# Varying a nanobody against a Paraburkholderia BON domain protein

A surface that sets acidic side chains beside exposed hydrophobic ones poses a double problem: a binder must replace the water around the charges with polar partners while fitting closely over the nonpolar groups. The site on this target, a BON domain-containing protein from Paraburkholderia, was such a surface, formed by strands and their neighbouring loops and helices.

Target sequence: MNLRNKALTGVFAVLLSSSVLAQTAAPAAPTKEQVHAQMKADKAANKAFSKTVWQAVYKTKGLEDTDIAVFSEARTGKVILAGMIMDASQEQIAQDAAAKVPGVQSVTSKLTVYEAH

Starting nanobody sequence: EVQLVESGGGVVQPGGSLRLSCAASGFTISRNNMLWYRQAAGIERELIARILRSGSTYYVDSVKGRFTISRDNSENTMYLQMNSLRAEDTGLYYCAKFHSGYDTREVDLIWGQGTLVTVSS

Residues were numbered sequentially along each chain, not by an antibody scheme. All structures and effects came from computation, and none was measured in the laboratory. Each round made changes to the nanobody and compared the result with the current lead, the best design up to that point.

Round 1. Y58H and F98D together reduced predicted binding. In the starting nanobody, Y58 of CDR2 had rested against target M86, and F98 of CDR3 against target D67 and M84. The variant could not be placed reliably. An aspartate beside target D67 may have been repelled, but the effects of the two changes could not be separated, and neither was kept.

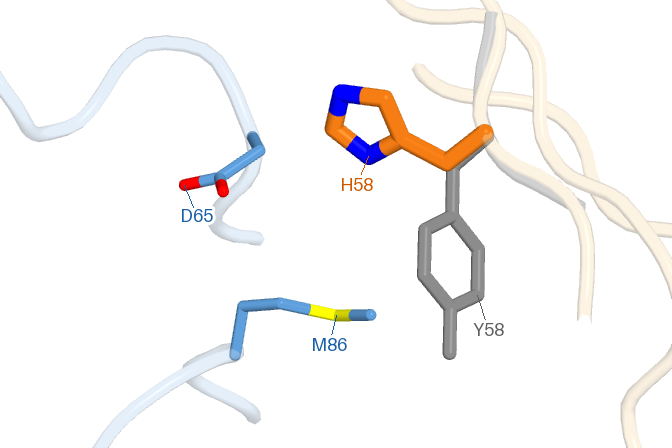
Y58H laid onto the earlier pose, with the old side chain gray, the new one orange, and target D65 and M86 blue. Throughout, dashed lines are the polar contacts of just the one model drawn; the discussion ignores those that don't recur across predictions.

Round 2. S100A left predicted binding essentially unchanged. This CDR3 serine had touched target D67, and alanine held that contact while also reaching target I68. The hydroxyl seemed to contribute little in this pose. The starting design remained the current lead.

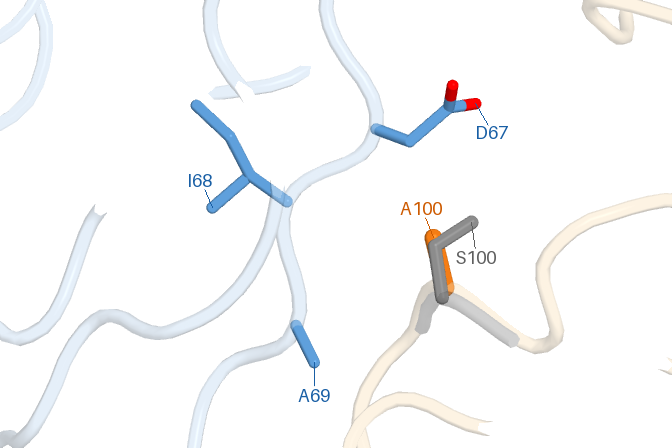
S100A with target D67, I68 and A69.

Round 3. With F98M and G101N, the modelled interface improved and the pose shifted. Methionine stayed against target D67 but met A69 in place of M84. Binder G101 had formed backbone hydrogen bonds with target I68 and V70, whereas asparagine only grazed F71. Binder Y102 left target S50, K51 and W54 for F71, binder R53 reached target W54, and binder D103 gained a salt bridge to target K43. Replacing the flexible glycine may have reshaped CDR3, although this round alone could credit neither change. Both were carried forward.

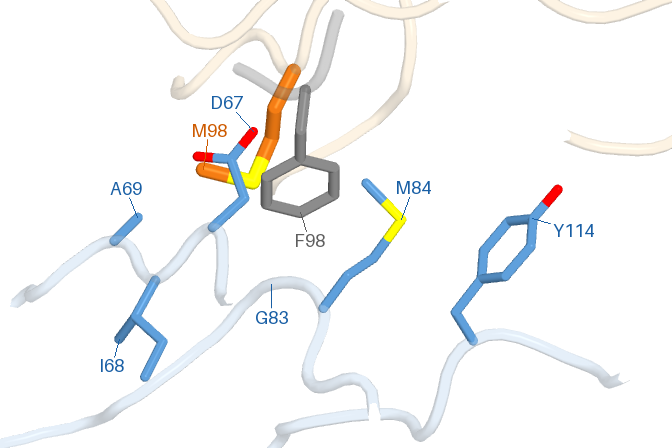
F98M with target D67, A69, G83 and M84.

Round 4. S100D was predicted to destabilize the complex severely. In the shifted pose the serine lay against target F71, and with aspartate no dependable arrangement emerged. A carboxylate is costly to strip of water, and an aromatic face probably offered little in return. Serine stayed.

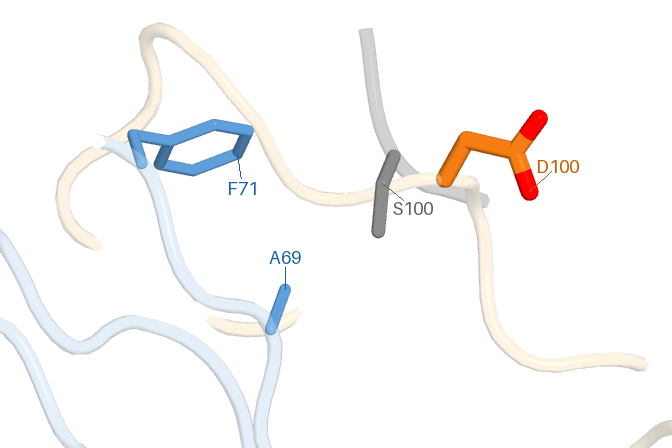
S100D laid onto the earlier pose, beside target A69 and F71.

Round 5. The pair L52F and E106D made the modelled interface deteriorate sharply and was dropped. L52 in CDR2 had contacted target D65, while E106 in CDR3 had only brushed target F71. The variant's position on the target was uncertain, leaving open whether the bulkier ring, the shorter acid or both were responsible.

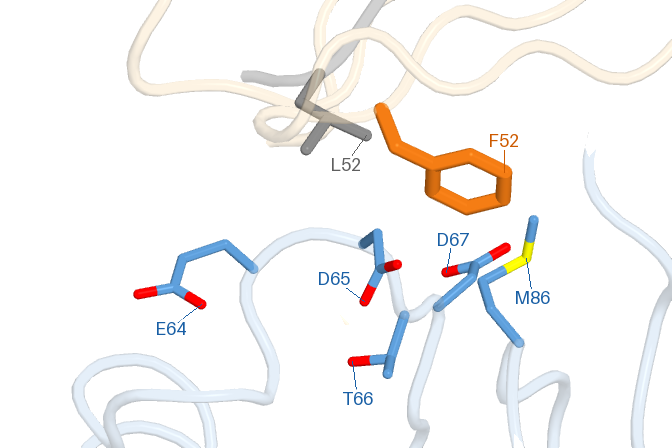
L52F with target E64, D65, T66, D67 and M86.

Round 6. N101W greatly reduced predicted binding. Asparagine had made only marginal contact with target F71, and the tryptophan variant had no trustworthy binding mode. Since glycine and asparagine had both been accommodated, the large indole may have exceeded the room available in this part of CDR3. The current lead kept N101.

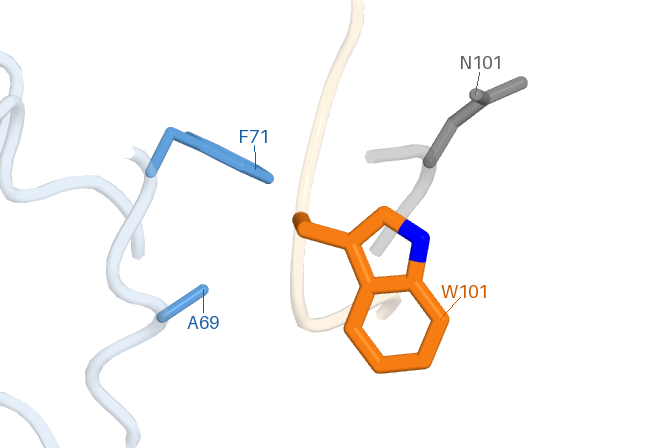
N101W laid onto the earlier pose, near target A69 and F71.

Round 7. After R105G, the modelled interface deteriorated. The CDR3 arginine had lain along target F71 and hydrogen-bonded to the backbone of S72. Glycine lost that bond and scarcely reached the ring, and binder V107 lost contact with target A82. The long side chain appeared to anchor this stretch of the loop, and it was retained.

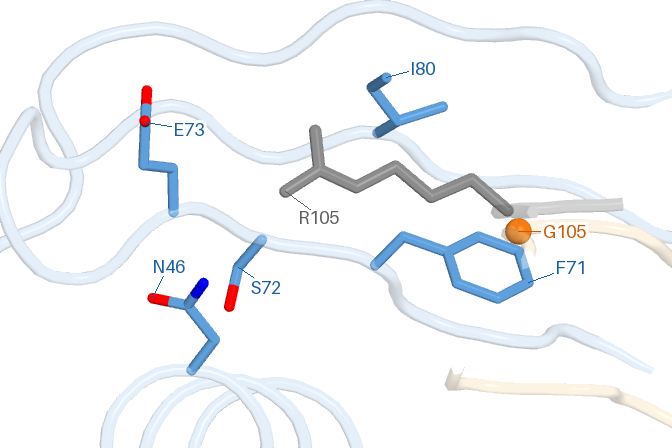
R105G with target F71, S72 and E73.

Round 8. Predicted binding fell steeply with Y58K. In the current lead, this binder tyrosine sat against target D65. Lysine might seem a natural partner for that acid, yet the variant could not be positioned with confidence. The broad ring may have mattered more than an opposite charge, and tyrosine stayed.

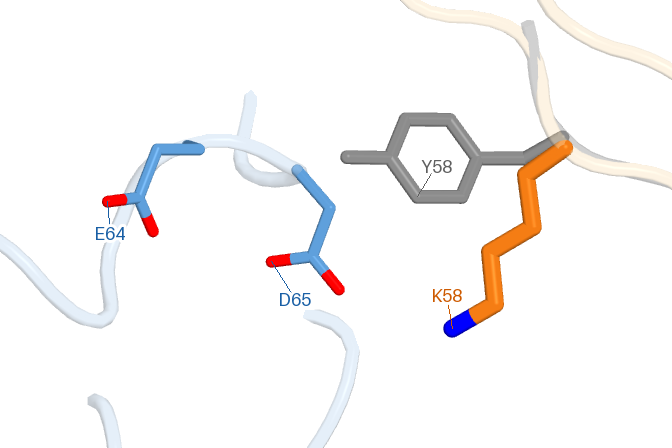
Binder Y58K laid onto the earlier pose, beside target E64 and D65.

Round 9. Y102V was predicted to destabilize the complex and was not kept. Valine still met target F71, but contacts moved elsewhere. Binder Y58 gained target M86, and binder R105 gained target I80 and a backbone hydrogen bond with K110. Meanwhile binder N33 lost its hydrogen bond to the target T66 backbone, and binder R50 and R53 parted from target M86 and W54, respectively. The smaller, branched residue may have resettled CDR3 at the expense of the other loops.

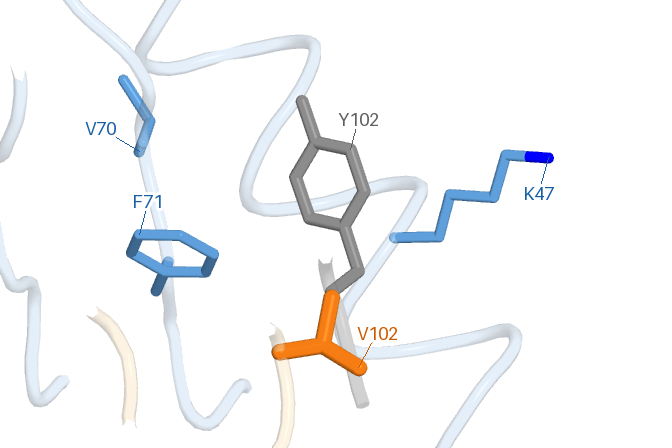
Y102V with target K47, V70 and F71.

Round 10. V107W reduced predicted binding. This CDR3 valine had fitted against target F71 and A82, whereas tryptophan lay over G83 and M84. Binder Y58 and Y102 picked up target M86 and S50, respectively, but binder R50 lost target M86, and the salt bridge from binder D103 to target K43 disappeared. The compact valine seemed the better fit and was retained.

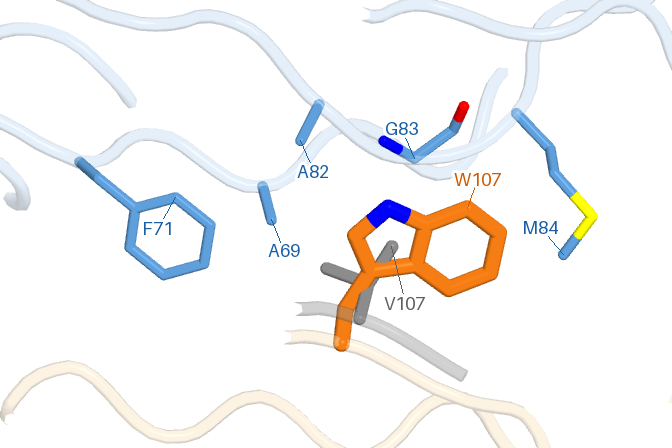
V107W with target F71, A82, G83 and M84.

Round 11. S100A, now made in the shifted pose, improved the modelled interface and entered the current lead. Alanine touched target F71 just as serine had, so the contacts alone did not explain the gain. A methyl group plausibly suited the aromatic neighbour better than a hydroxyl did. That reading fitted both the poor result with aspartate and the neutral one in round 2, when the position faced target D67.

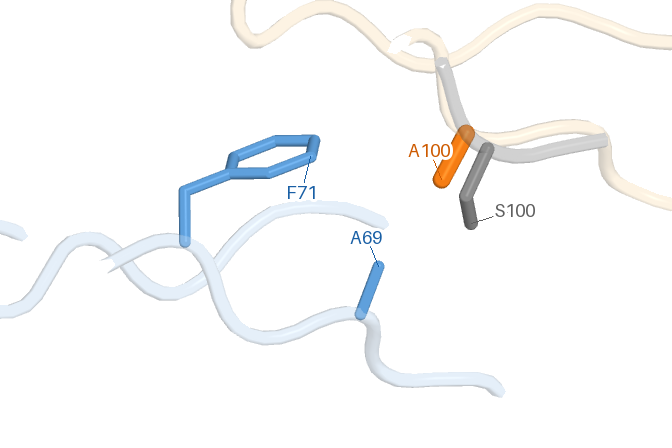
S100A with target A69 and F71.

Round 12. M98F, a return to the starting residue, was predicted to stabilize the complex. Phenylalanine kept methionine's contacts with target D67 and A69 and added G83. Binder R50 gained a salt bridge to target D67 and contact with Y114, and binder Y58 reached target M86, although binder A100 left target F71. The rigid ring may have seated the nanobody so that CDR2 engaged more fully. This variant became the current lead.

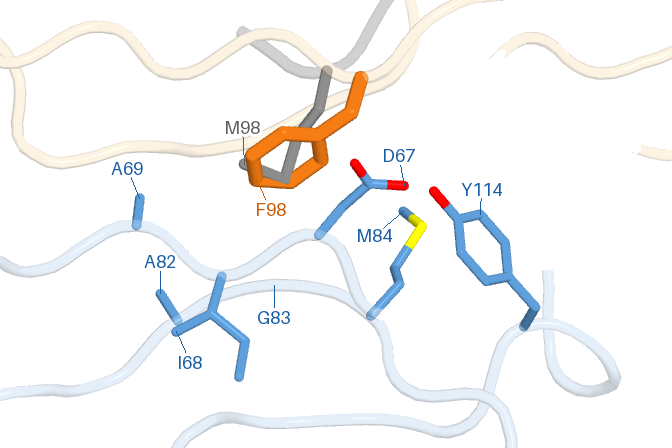
M98F with target D67, A69, G83 and Y114.

Round 13. Predicted binding was about the same with R53S. The CDR2 arginine had leaned on the target's Y58, while serine found no lasting partner, and binder N33 lost its hydrogen bond to the target T66 backbone. These contacts appeared dispensable here. The current lead stood.

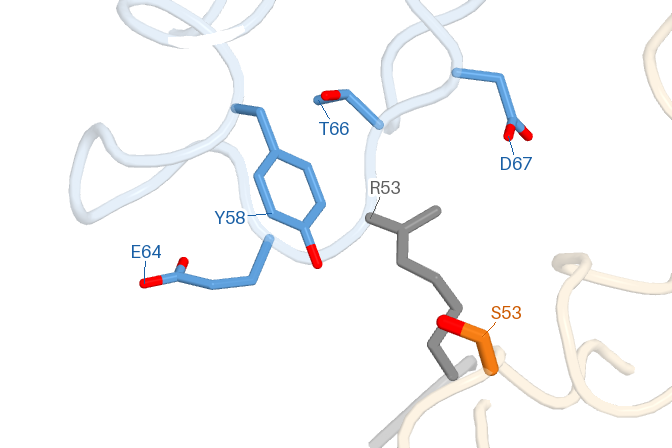
R53S with target Y58, E64, T66 and D67.

Round 14. R53Y left the modelled interface about as favorable as before. Tyrosine both touched and hydrogen-bonded to the target's Y58, but binder N33 again lost its bond to target T66, and binder L109 lost target M84. Gains and losses may have cancelled, or, as serine suggested, the position mattered little. Arginine stayed.

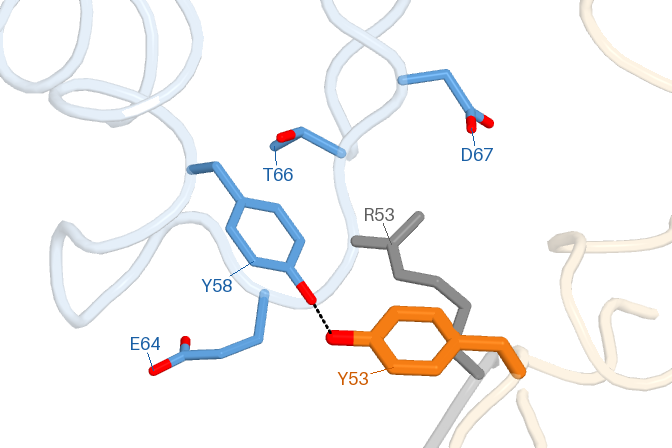
R53Y with target Y58, E64, T66 and D67.

Round 15. R105I caused a large deterioration of the modelled interface and was discarded. Isoleucine preserved contact with target F71 but not the hydrogen bond to the S72 backbone. Binder R50 also lost target Y114, and binder Y58 lost target M86. Together with the glycine result, this suggested that nonpolar contact could not replace arginine's reach and polar tip.

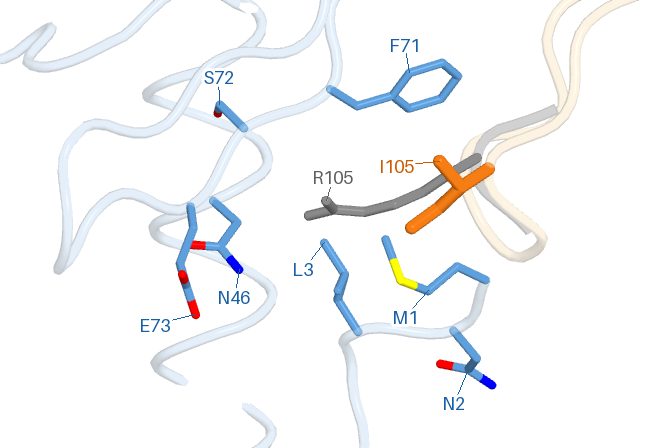
R105I with target N46, F71, S72 and E73.

Round 16. D103N made no appreciable difference to predicted binding. In the current lead this CDR3 aspartate had no persistent target contact, and asparagine merely skimmed target K43. The charge therefore seemed unimportant in this design, and the change was not adopted.

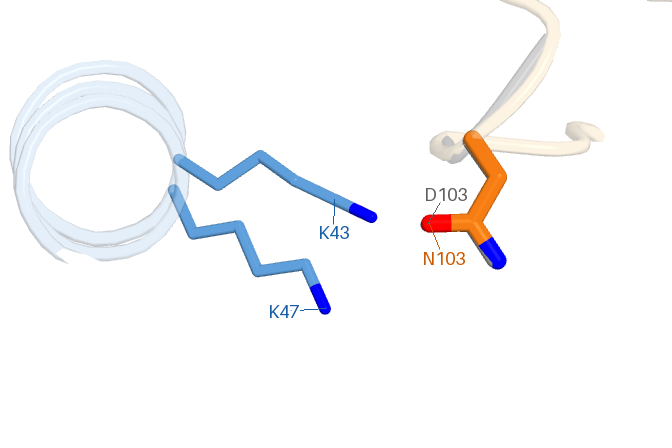
D103N with target K43 and K47.

Round 17. E106D on its own was predicted to destabilize the complex strongly. Glutamate had hardly touched target F71, yet shortening it by one methylene left no reliable model of the complex. The contacts did not explain this, though the glutamate may have supported the shape of CDR3. The change was rejected, and because it could have accounted for round 5, the effect of L52F remained unknown.

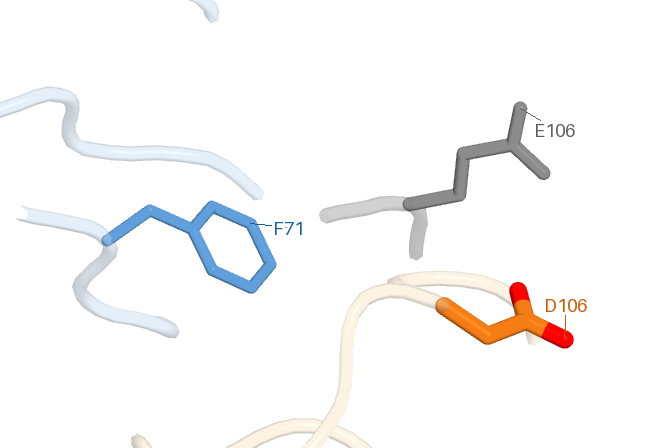
E106D with target F71.

Round 18. Combining R50L and F98S reduced predicted binding drastically. Binder R50 had hydrogen-bonded to the target D65 backbone, formed a salt bridge with D67 and contacted M86 and Y114. Binder F98 had covered target D67, A69 and G83. The variant found no convincing placement, perhaps because it removed both polar and aromatic partners from around target D67. Neither change could be blamed alone, and neither was kept.

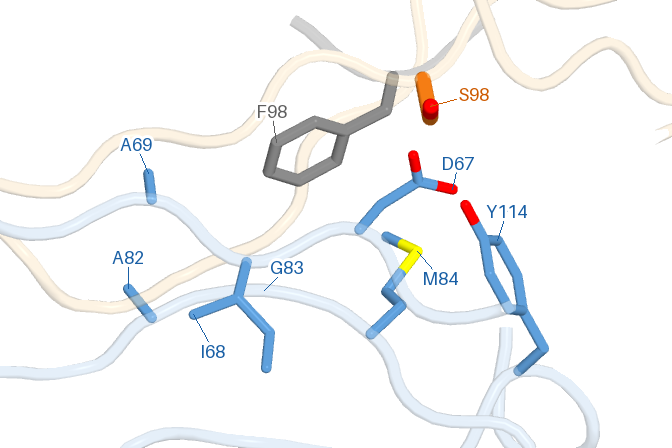
F98S laid onto the earlier pose, with target D67, A69 and G83.

The best design of the series was the lead from round 12, whose modelled interface was confidently placed and greatly improved over the start. It differed from the start only by S100A and G101N. Since S100A alone had been neutral, the advantage appeared to depend on G101N, probably through loop shape rather than direct contact.

Final nanobody sequence: EVQLVESGGGVVQPGGSLRLSCAASGFTISRNNMLWYRQAAGIERELIARILRSGSTYYVDSVKGRFTISRDNSENTMYLQMNSLRAEDTGLYYCAKFHANYDTREVDLIWGQGTLVTVSS

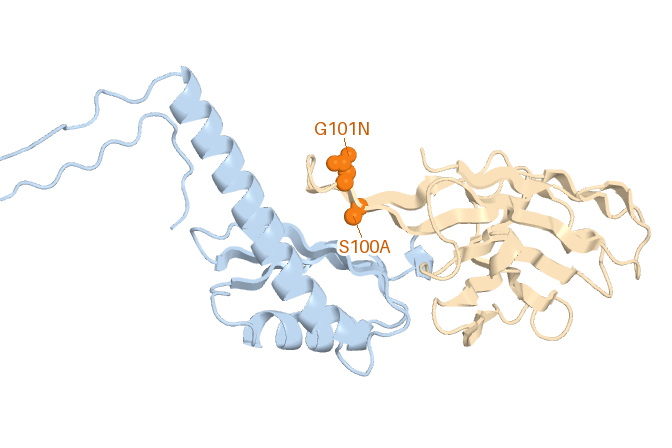
The whole final complex, with the target pale blue, the binder pale orange, and the side chains from S100A and G101N as orange spheres.

Overall, the predictions favored polar partners for the target's acidic stretch from D65 to D67, supplied by binder N33 and R50, with aromatic rings nearby at binder positions 58 and 98. Around target F71 they favored tyrosine at binder position 102, a compact valine at 107, and an arginine at 105 that could also reach the target S72 backbone. In the final model, binder L35 and L47 additionally met target Y114, and binder Y37, L109 and W111 met target H117, though none of these was varied.

Within CDR3, the models preferred a small nonpolar alanine at 100, asparagine at 101 and the full length of glutamate at 106, despite their sparse target contacts. Binder positions 53 and 103 tolerated the substitutions tried. The predictions argued against an acid at 100, tryptophan at 101 or 107, lysine at 58, valine at 102, a shorter acid at 106, and loss of the arginine at 105.